# Designing a minibinder against 3-oxoacyl-[acyl-carrier protein] reductase

The target is 3-oxoacyl-[acyl-carrier protein] reductase.

Target sequence: MDMGLNGRTVIVTGGAGGIGRHISEGFAAEGAHVVVAYKSSPDKAERVAKGIEQNGGRALTAPFALDDPESAGALVAAALDWSGRIDVLINNAVSWGGTAPSGNGGYEDVPDDDWQGMVRANIEGAIRLSRAVTPAMRERRWGRMVHISSALAVVGGAGTEYYAASKAALHGFSRSAAFSLGKDGDILSNVVMPGLTRTETNAHIADEHSDHYSALSPLGRLLDAAEVANSVVYLGSAANTGITGQAIMVSGGV

Starting binder: MSPEQEFIENLIKELSKSTGLSEKEVRKLIPELFFDHGFSENIDDDEELARVAKKYVEQVKKNR

Structure prediction before any mutation:
């Protein structure tokens, strides 16, 4: 199947991380020009970009922080200066603000500055970047937005209330944006909800505890990050002509 | 050992020293963070990972 991505510009926030690296590489393997956005790990982003370029692709690294209101405009300007276009946005970055998952305490005990920072960064930061890329997509009458949510947004789990709320908010935004974006062009907006996912960072820990986590899946295993990325690349591609306004769980059936 | 795996192993050692928990105890808590709380899905920033892991381990220790 032709993905129709050759020469299209893709922004991947959190583009050097566990799932984000595989998203960046997956788009580049289809001929896209990838902006690997990062917050505070420029060396990881450069390794991803160099790997893409060594395989014959094109990549740019650029900083982006969900909690910095000026960051979205700067990222868009860098992408446009580099390639003259923005065709795909993958909102994959996440911020925990000042929070962590509660271990034994209740959500009502999380300080306001901590949970508000997380909620604001994840919701406002993703929306701000979505707003910033939209003019370029409307000008060309083509675009794909994919927001990376979480299975926890619909499945839930004690200790994850603010994270899940932040991710679930993107479902509503994406659904309404699909109506607004689809009226005058081929601009689609979707959500991917990963479940438990094996990445380079967590693989040796996951392998040590595999019996427990594998039992949660109809597949009897965790998905690898590349498997989640495959769905994201498809939804972000020109081969996707009819999936818009959807939230799709990619979890091995969890 | 990959750079990603080395980062996690060094983080376990650092948290053991700073919290007073053994490395075995810290190693038991990291799977909870990654897999029970959704942290593994989207993390792309080593400083964020280290900060969240520290706060999580400290919270669990306080409630013992």

All structures and outcomes described here are computed predictions, untested by experiment.

## 1. Q5L, E9F and D44N

In the starting binder, the first parent, helix 1 residues Q5 and E9 contact target H204, while loop residue D44 hydrogen-bonds to the backbone of target G14. The takeaway for these mutations is that predicted binding deteriorates sharply. No reliable pose emerges, so the cause is unclear, and the parent stays.

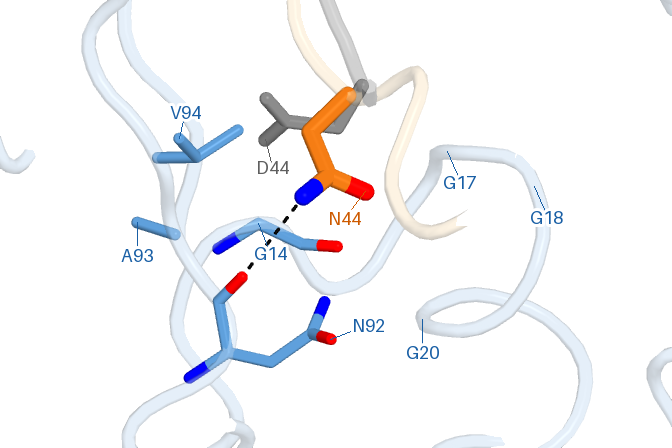
D44N near target G14 and N92, with the old side chain gray, the new one orange and target residues blue. Throughout, dashed lines are the polar contacts of just the one model drawn; the text goes by what most predictions agree on, which may be fewer bonds.

## 2. D45S and Q59I

Loop residue D45 hydrogen-bonds to target S40, and Q59 in helix 3 to the backbone of target P101. For this candidate, predicted binding strength persists, and the parent is retained. S45 keeps its bond and I59 rests against target S102, suggesting that both positions have some latitude.

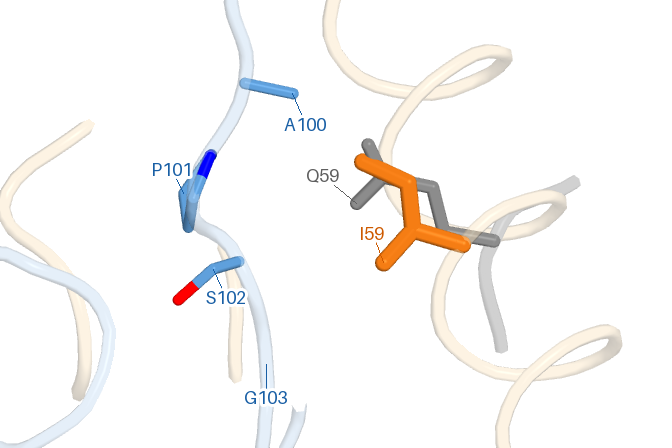
Q59I beside target P101 and S102.

## 3. E32V and I43Q

E32 in helix 2 grazes target Y213, and loop residue I43 skims target G17, G18 and V94. Against the parent, this candidate likely wins on binding, and it becomes the new parent. Both replacements remain marginal to the interface, so the contacts do not explain the gain.

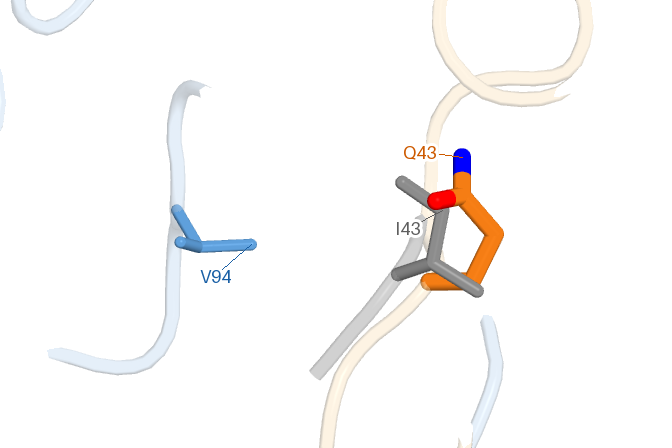
I43Q near target V94.

## 4. E4S, G38W and D46W

E4 (helix 1) and D46 (helix 3) form salt bridges with target R47 and K44, respectively; loop residue G38 brushes target L152 and Y163. This candidate's modelled binding is far weaker than the parent's. It has no dependable pose, perhaps because charge pairs disappear or tryptophan crowds the loop.

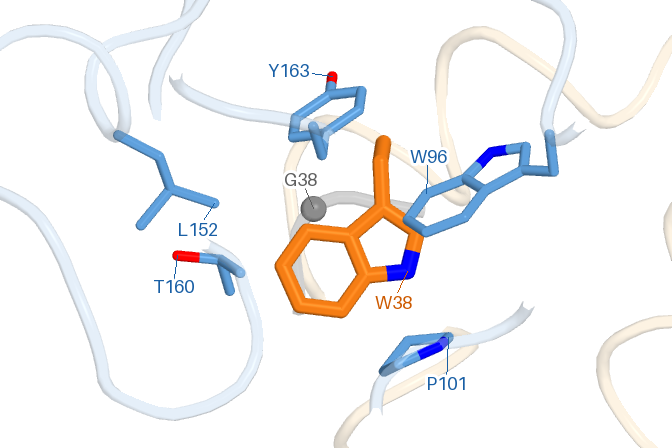
G38W, overlaid on the parent's pose, near target L152 and Y163.

## 5. L49H and K55R

In helix 3, L49 lightly touches target T201, while K55 pairs with target D114, bonds to the G98 backbone and lies against T99 and A100. These mutations are predicted to hurt binding. H49 makes no lasting contact, and R55 keeps the polar interactions but loses the packing. Either change could be responsible.

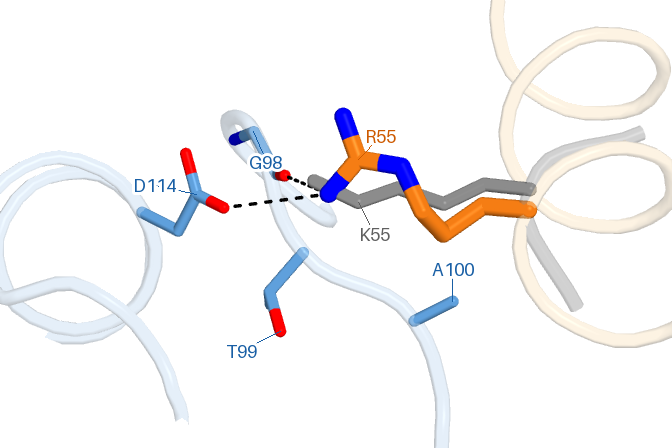
K55R beside target G98 and D114.

## 6. D44R, D45N and N63M

Loop residues D44 and D45 contact target G14 and S40, and N63 in helix 3 meets target N104. With these mutations, the binder is expected to hold the target far less firmly. No credible pose results; removing neighbouring negative charges may disfavour a site near target K39 and K44.

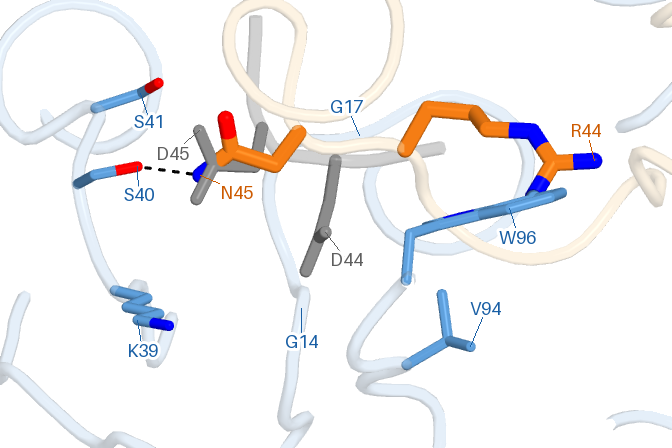
D44R and D45N near target G14, K39 and S40.

## 7. Q5A and E41V

Q5 rests on target H204, and loop residue E41 hydrogen-bonds to target S150 and Y163. The takeaway is that predicted binding holds steady, so the parent stays. A5 keeps its contact, while V41 packs against target I19 and forms a backbone-to-backbone bond with it, plausibly offsetting the lost bonds.

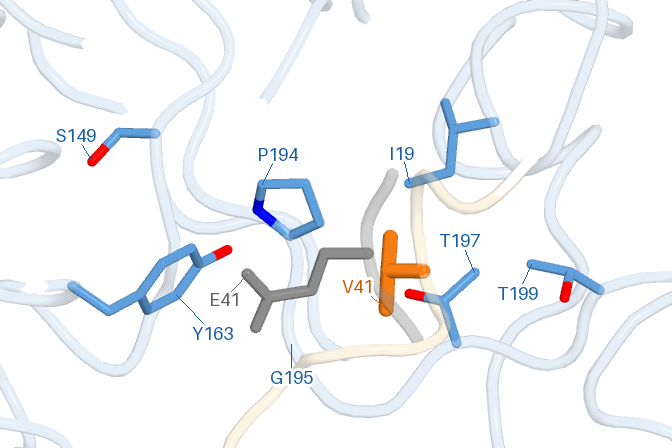
E41V near target I19 and Y163.

## 8. E4P, F34Y and E41L

E4 pairs with target R47, F34 in helix 2 leans on target N202, and E41 bonds to target S150 and Y163. For this candidate, computed binding strength shrinks. Y34 keeps its contact, but P4 loses the salt bridge and L41 only grazes target I19 and T197. Unlike valine, leucine seems to offer little in exchange for glutamate's bonds.

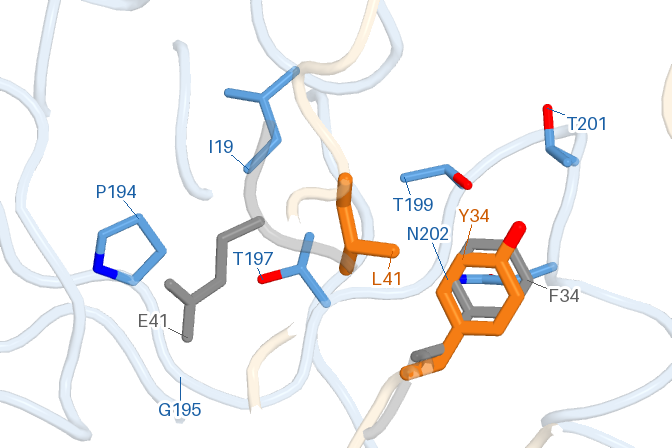
E41L and F34Y near target I19, T197 and N202.

## 9. F34H and E48I

F34 contacts target N202. E48 in helix 3 pairs with target K39, lies along S95 and W96, and bonds to the W96 backbone. Against the parent, this candidate likely loses on binding, by a wide margin. Without a reliable pose, the loss of glutamate's polar contacts is only a possible explanation.

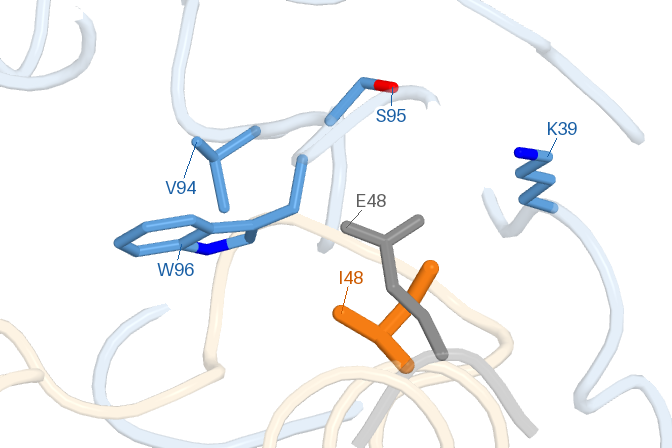
E48I, overlaid on the parent's pose, near target K39 and W96.

## 10. R27L and K55R

R27 in helix 2 and K55 form salt bridges with target E208 and D114, respectively. Here, modelled binding is weaker than the parent's. R55 keeps its bridge, L27 cannot, and binder I8 and E9 lose contacts with target H204. The missing charge may matter, although K55R also appears in the weaker candidate 5.

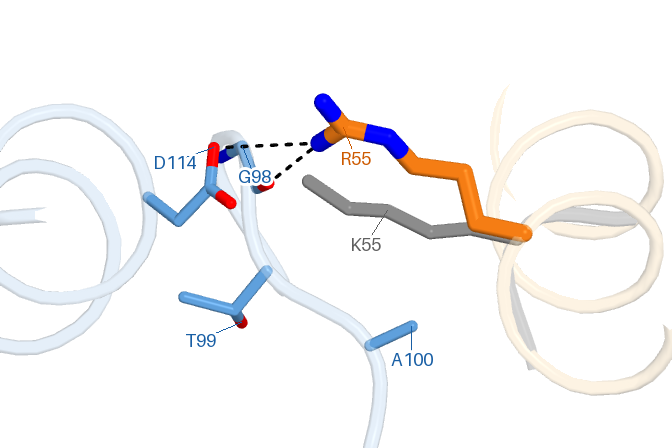
K55R near target T99, A100 and D114.

## 11. H37V and V60Y

H37 in helix 2 sits against target P101 and T160, while V60 in helix 3 brushes target G103. In the prediction, the pair hurts binding. V37 keeps both partners and Y60 skims target N104, so the contacts leave the decline unexplained.

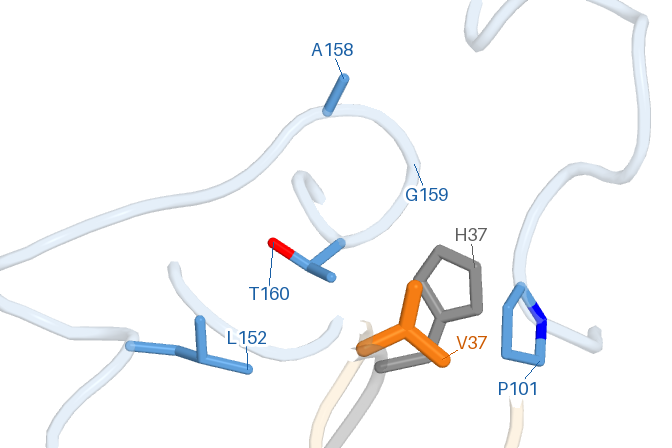
H37V beside target P101 and T160.

## 12. E4Q, S40R and D44S

E4 pairs with target R47; in the binder's loop, S40 bonds to the backbone of target T197 and D44 touches target G14. With these mutations, the binder's predicted hold is far looser. It cannot be placed with confidence, possibly because arginine is too bulky here or because acidic groups are lost.

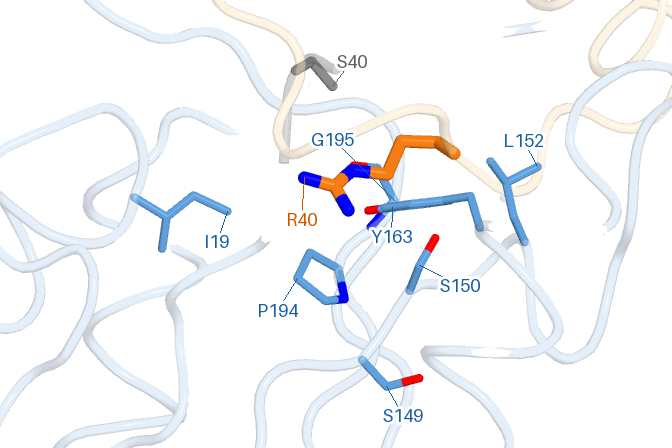
S40R, overlaid on the parent's pose, near target S150, Y163 and P194.

## 13. V32Q, E41V and N42Q

V32 grazes target Y213, E41 bonds to target S150 and Y163, and loop residue N42 rests on target V94. The takeaway is that predicted binding deteriorates. Yet V41 engages target I19, and the longer Q42 hydrogen-bonds to target N92, Y163 and K167. Q32 has no steady contact and binder F35 leaves target L222, losses that may outweigh the new bonds.

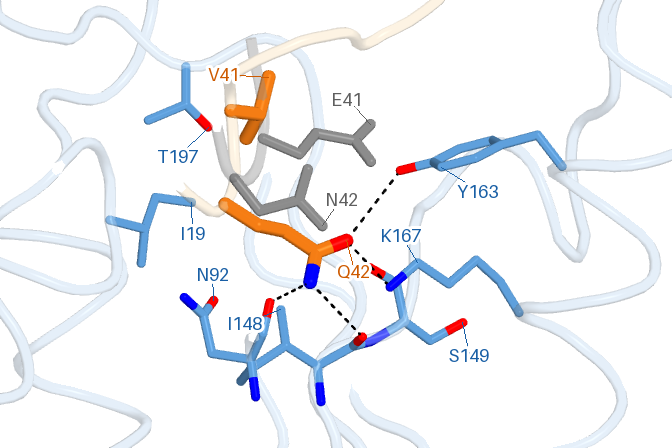
N42Q and E41V near target I19, N92 and K167.

## 14. P31H, E41V and N42Q

The same loop mutations now accompany a change at P31 in helix 2, which lies against target I205, H209 and Y213. For this candidate, predicted binding strength grows, and it becomes the parent.

H31 retains packing with target I205 and H209 and hydrogen-bonds to Y213. V41 again pairs with the backbone of target I19, and Q42, whose amide can both donate and accept hydrogen bonds, reaches target N92, Y163 and K167. The contrast with candidate 13 points to gaining H31, keeping V32, or both.

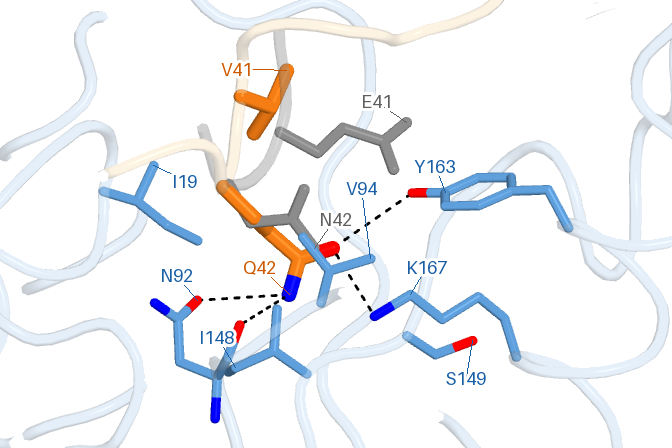
N42Q and E41V among target I19, N92, Y163 and K167.

## 15. H37I and D44Y

H37 contacts target P101 and T160, and D44 nestles against target G14, A16 and G17. Against the new parent, this candidate likely loses on binding. I37 keeps its partners, Y44 meets target G14 and A93, and binder Q42 loses bonds to target N92 and K167. Tyrosine may displace the loop, or β-branched isoleucine, like valine earlier, may suit helix 2 poorly.

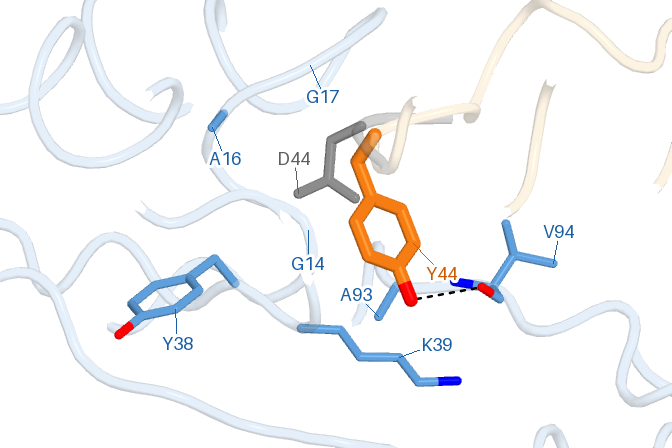
D44Y near target G14, A16 and A93.

## 16. E47L, E48D and R51L

In helix 3, E47 brushes target S40, while E48 and R51 bond to the target backbone, the former at W96 and the latter at G97 and T99. This candidate's computed binding is weaker than the parent's. D48 pairs with target K39 instead, and both leucines make only glancing contact. Losing the backbone bonds is a plausible cause.

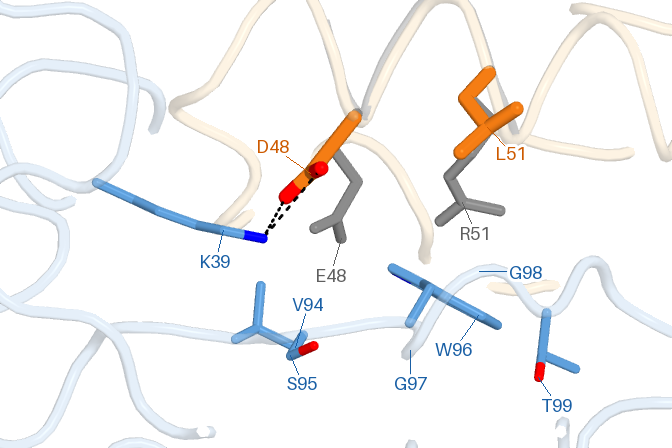
E48D and R51L near target K39, W96 and G97.

## 17. Q42Y and K55Y

Q42 bonds to target N92, Y163 and K167, and K55 to target G98 and D114. These mutations are predicted to hurt binding severely. Y42 rests on target V94 and Y163, and Y55 on target A100, but neither keeps its polar interactions. Aromatic packing appears to be a poor substitute at one or both sites.

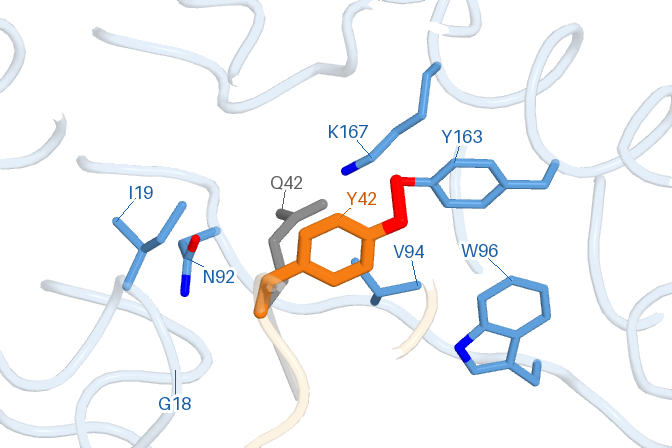
Q42Y near target N92, V94 and Y163.

## 18. Q5A, N10D and H37F

Q5 touches target H204, N10 in helix 1 has no steady partner, and H37 contacts target P101 and T160. With these mutations, the binder is expected to hold the target about as firmly, and the parent stays. A5 keeps its contact, D10 gains none, and F37 adds target G159, consistent with position 37 accommodating rings better than β-branched side chains.

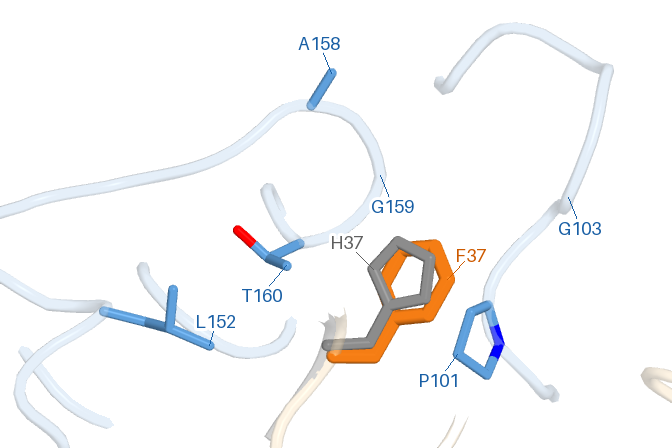
H37F beside target P101, G159 and T160.

## What the predictions favor

The best design is candidate 14, carrying P31H, E32V, E41V, N42Q and I43Q. Its predicted binding is far better than the starting binder's, with moderate confidence in the modelled interface.

Final binder: MSPEQEFIENLIKELSKSTGLSEKEVRKLIHVLFFDHGFSVQQDDDEELARVAKKYVEQVKKNR

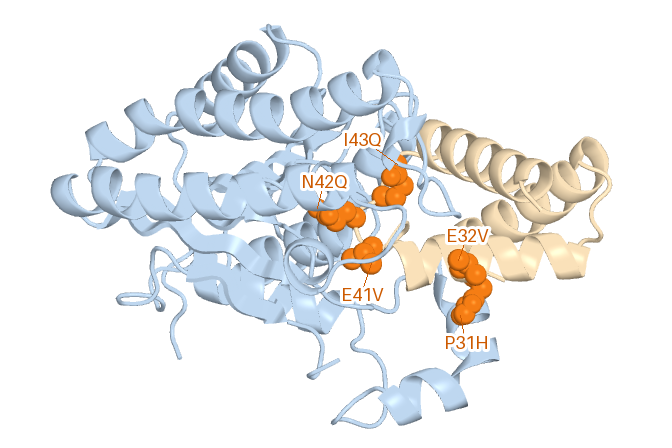
The final complex, with the target pale blue, the binder pale orange and mutated side chains as orange spheres.

Because mutations always come in groups, individual preferences are inferences. In the binder's loop, the predictions favor compact V41 against target I19 and a long, polar Q42 reaching target N92, Y163 and K167, provided H31 and V32 accompany them. They also favor keeping binder G38, S40 and D44; every candidate replacing D44 fares worse.

In helix 2, the favored design combines H31, bonded to target Y213, with aromatic F34 and F35 around target N202, a ring at position 37 against target P101, and positive R27 opposite target E208. In helix 3, long, charged E48, R51 and K55 bond to the target's backbone between W96 and T99, with K55 also pairing with target D114.

Binder positions 5 and 59 appear more tolerant. The predictions discourage bulky loop substitutions, β-branching at position 37, replacing K55 even with arginine, and trading the polar anchors at positions 42, 48 and 51 for hydrophobic or aromatic side chains.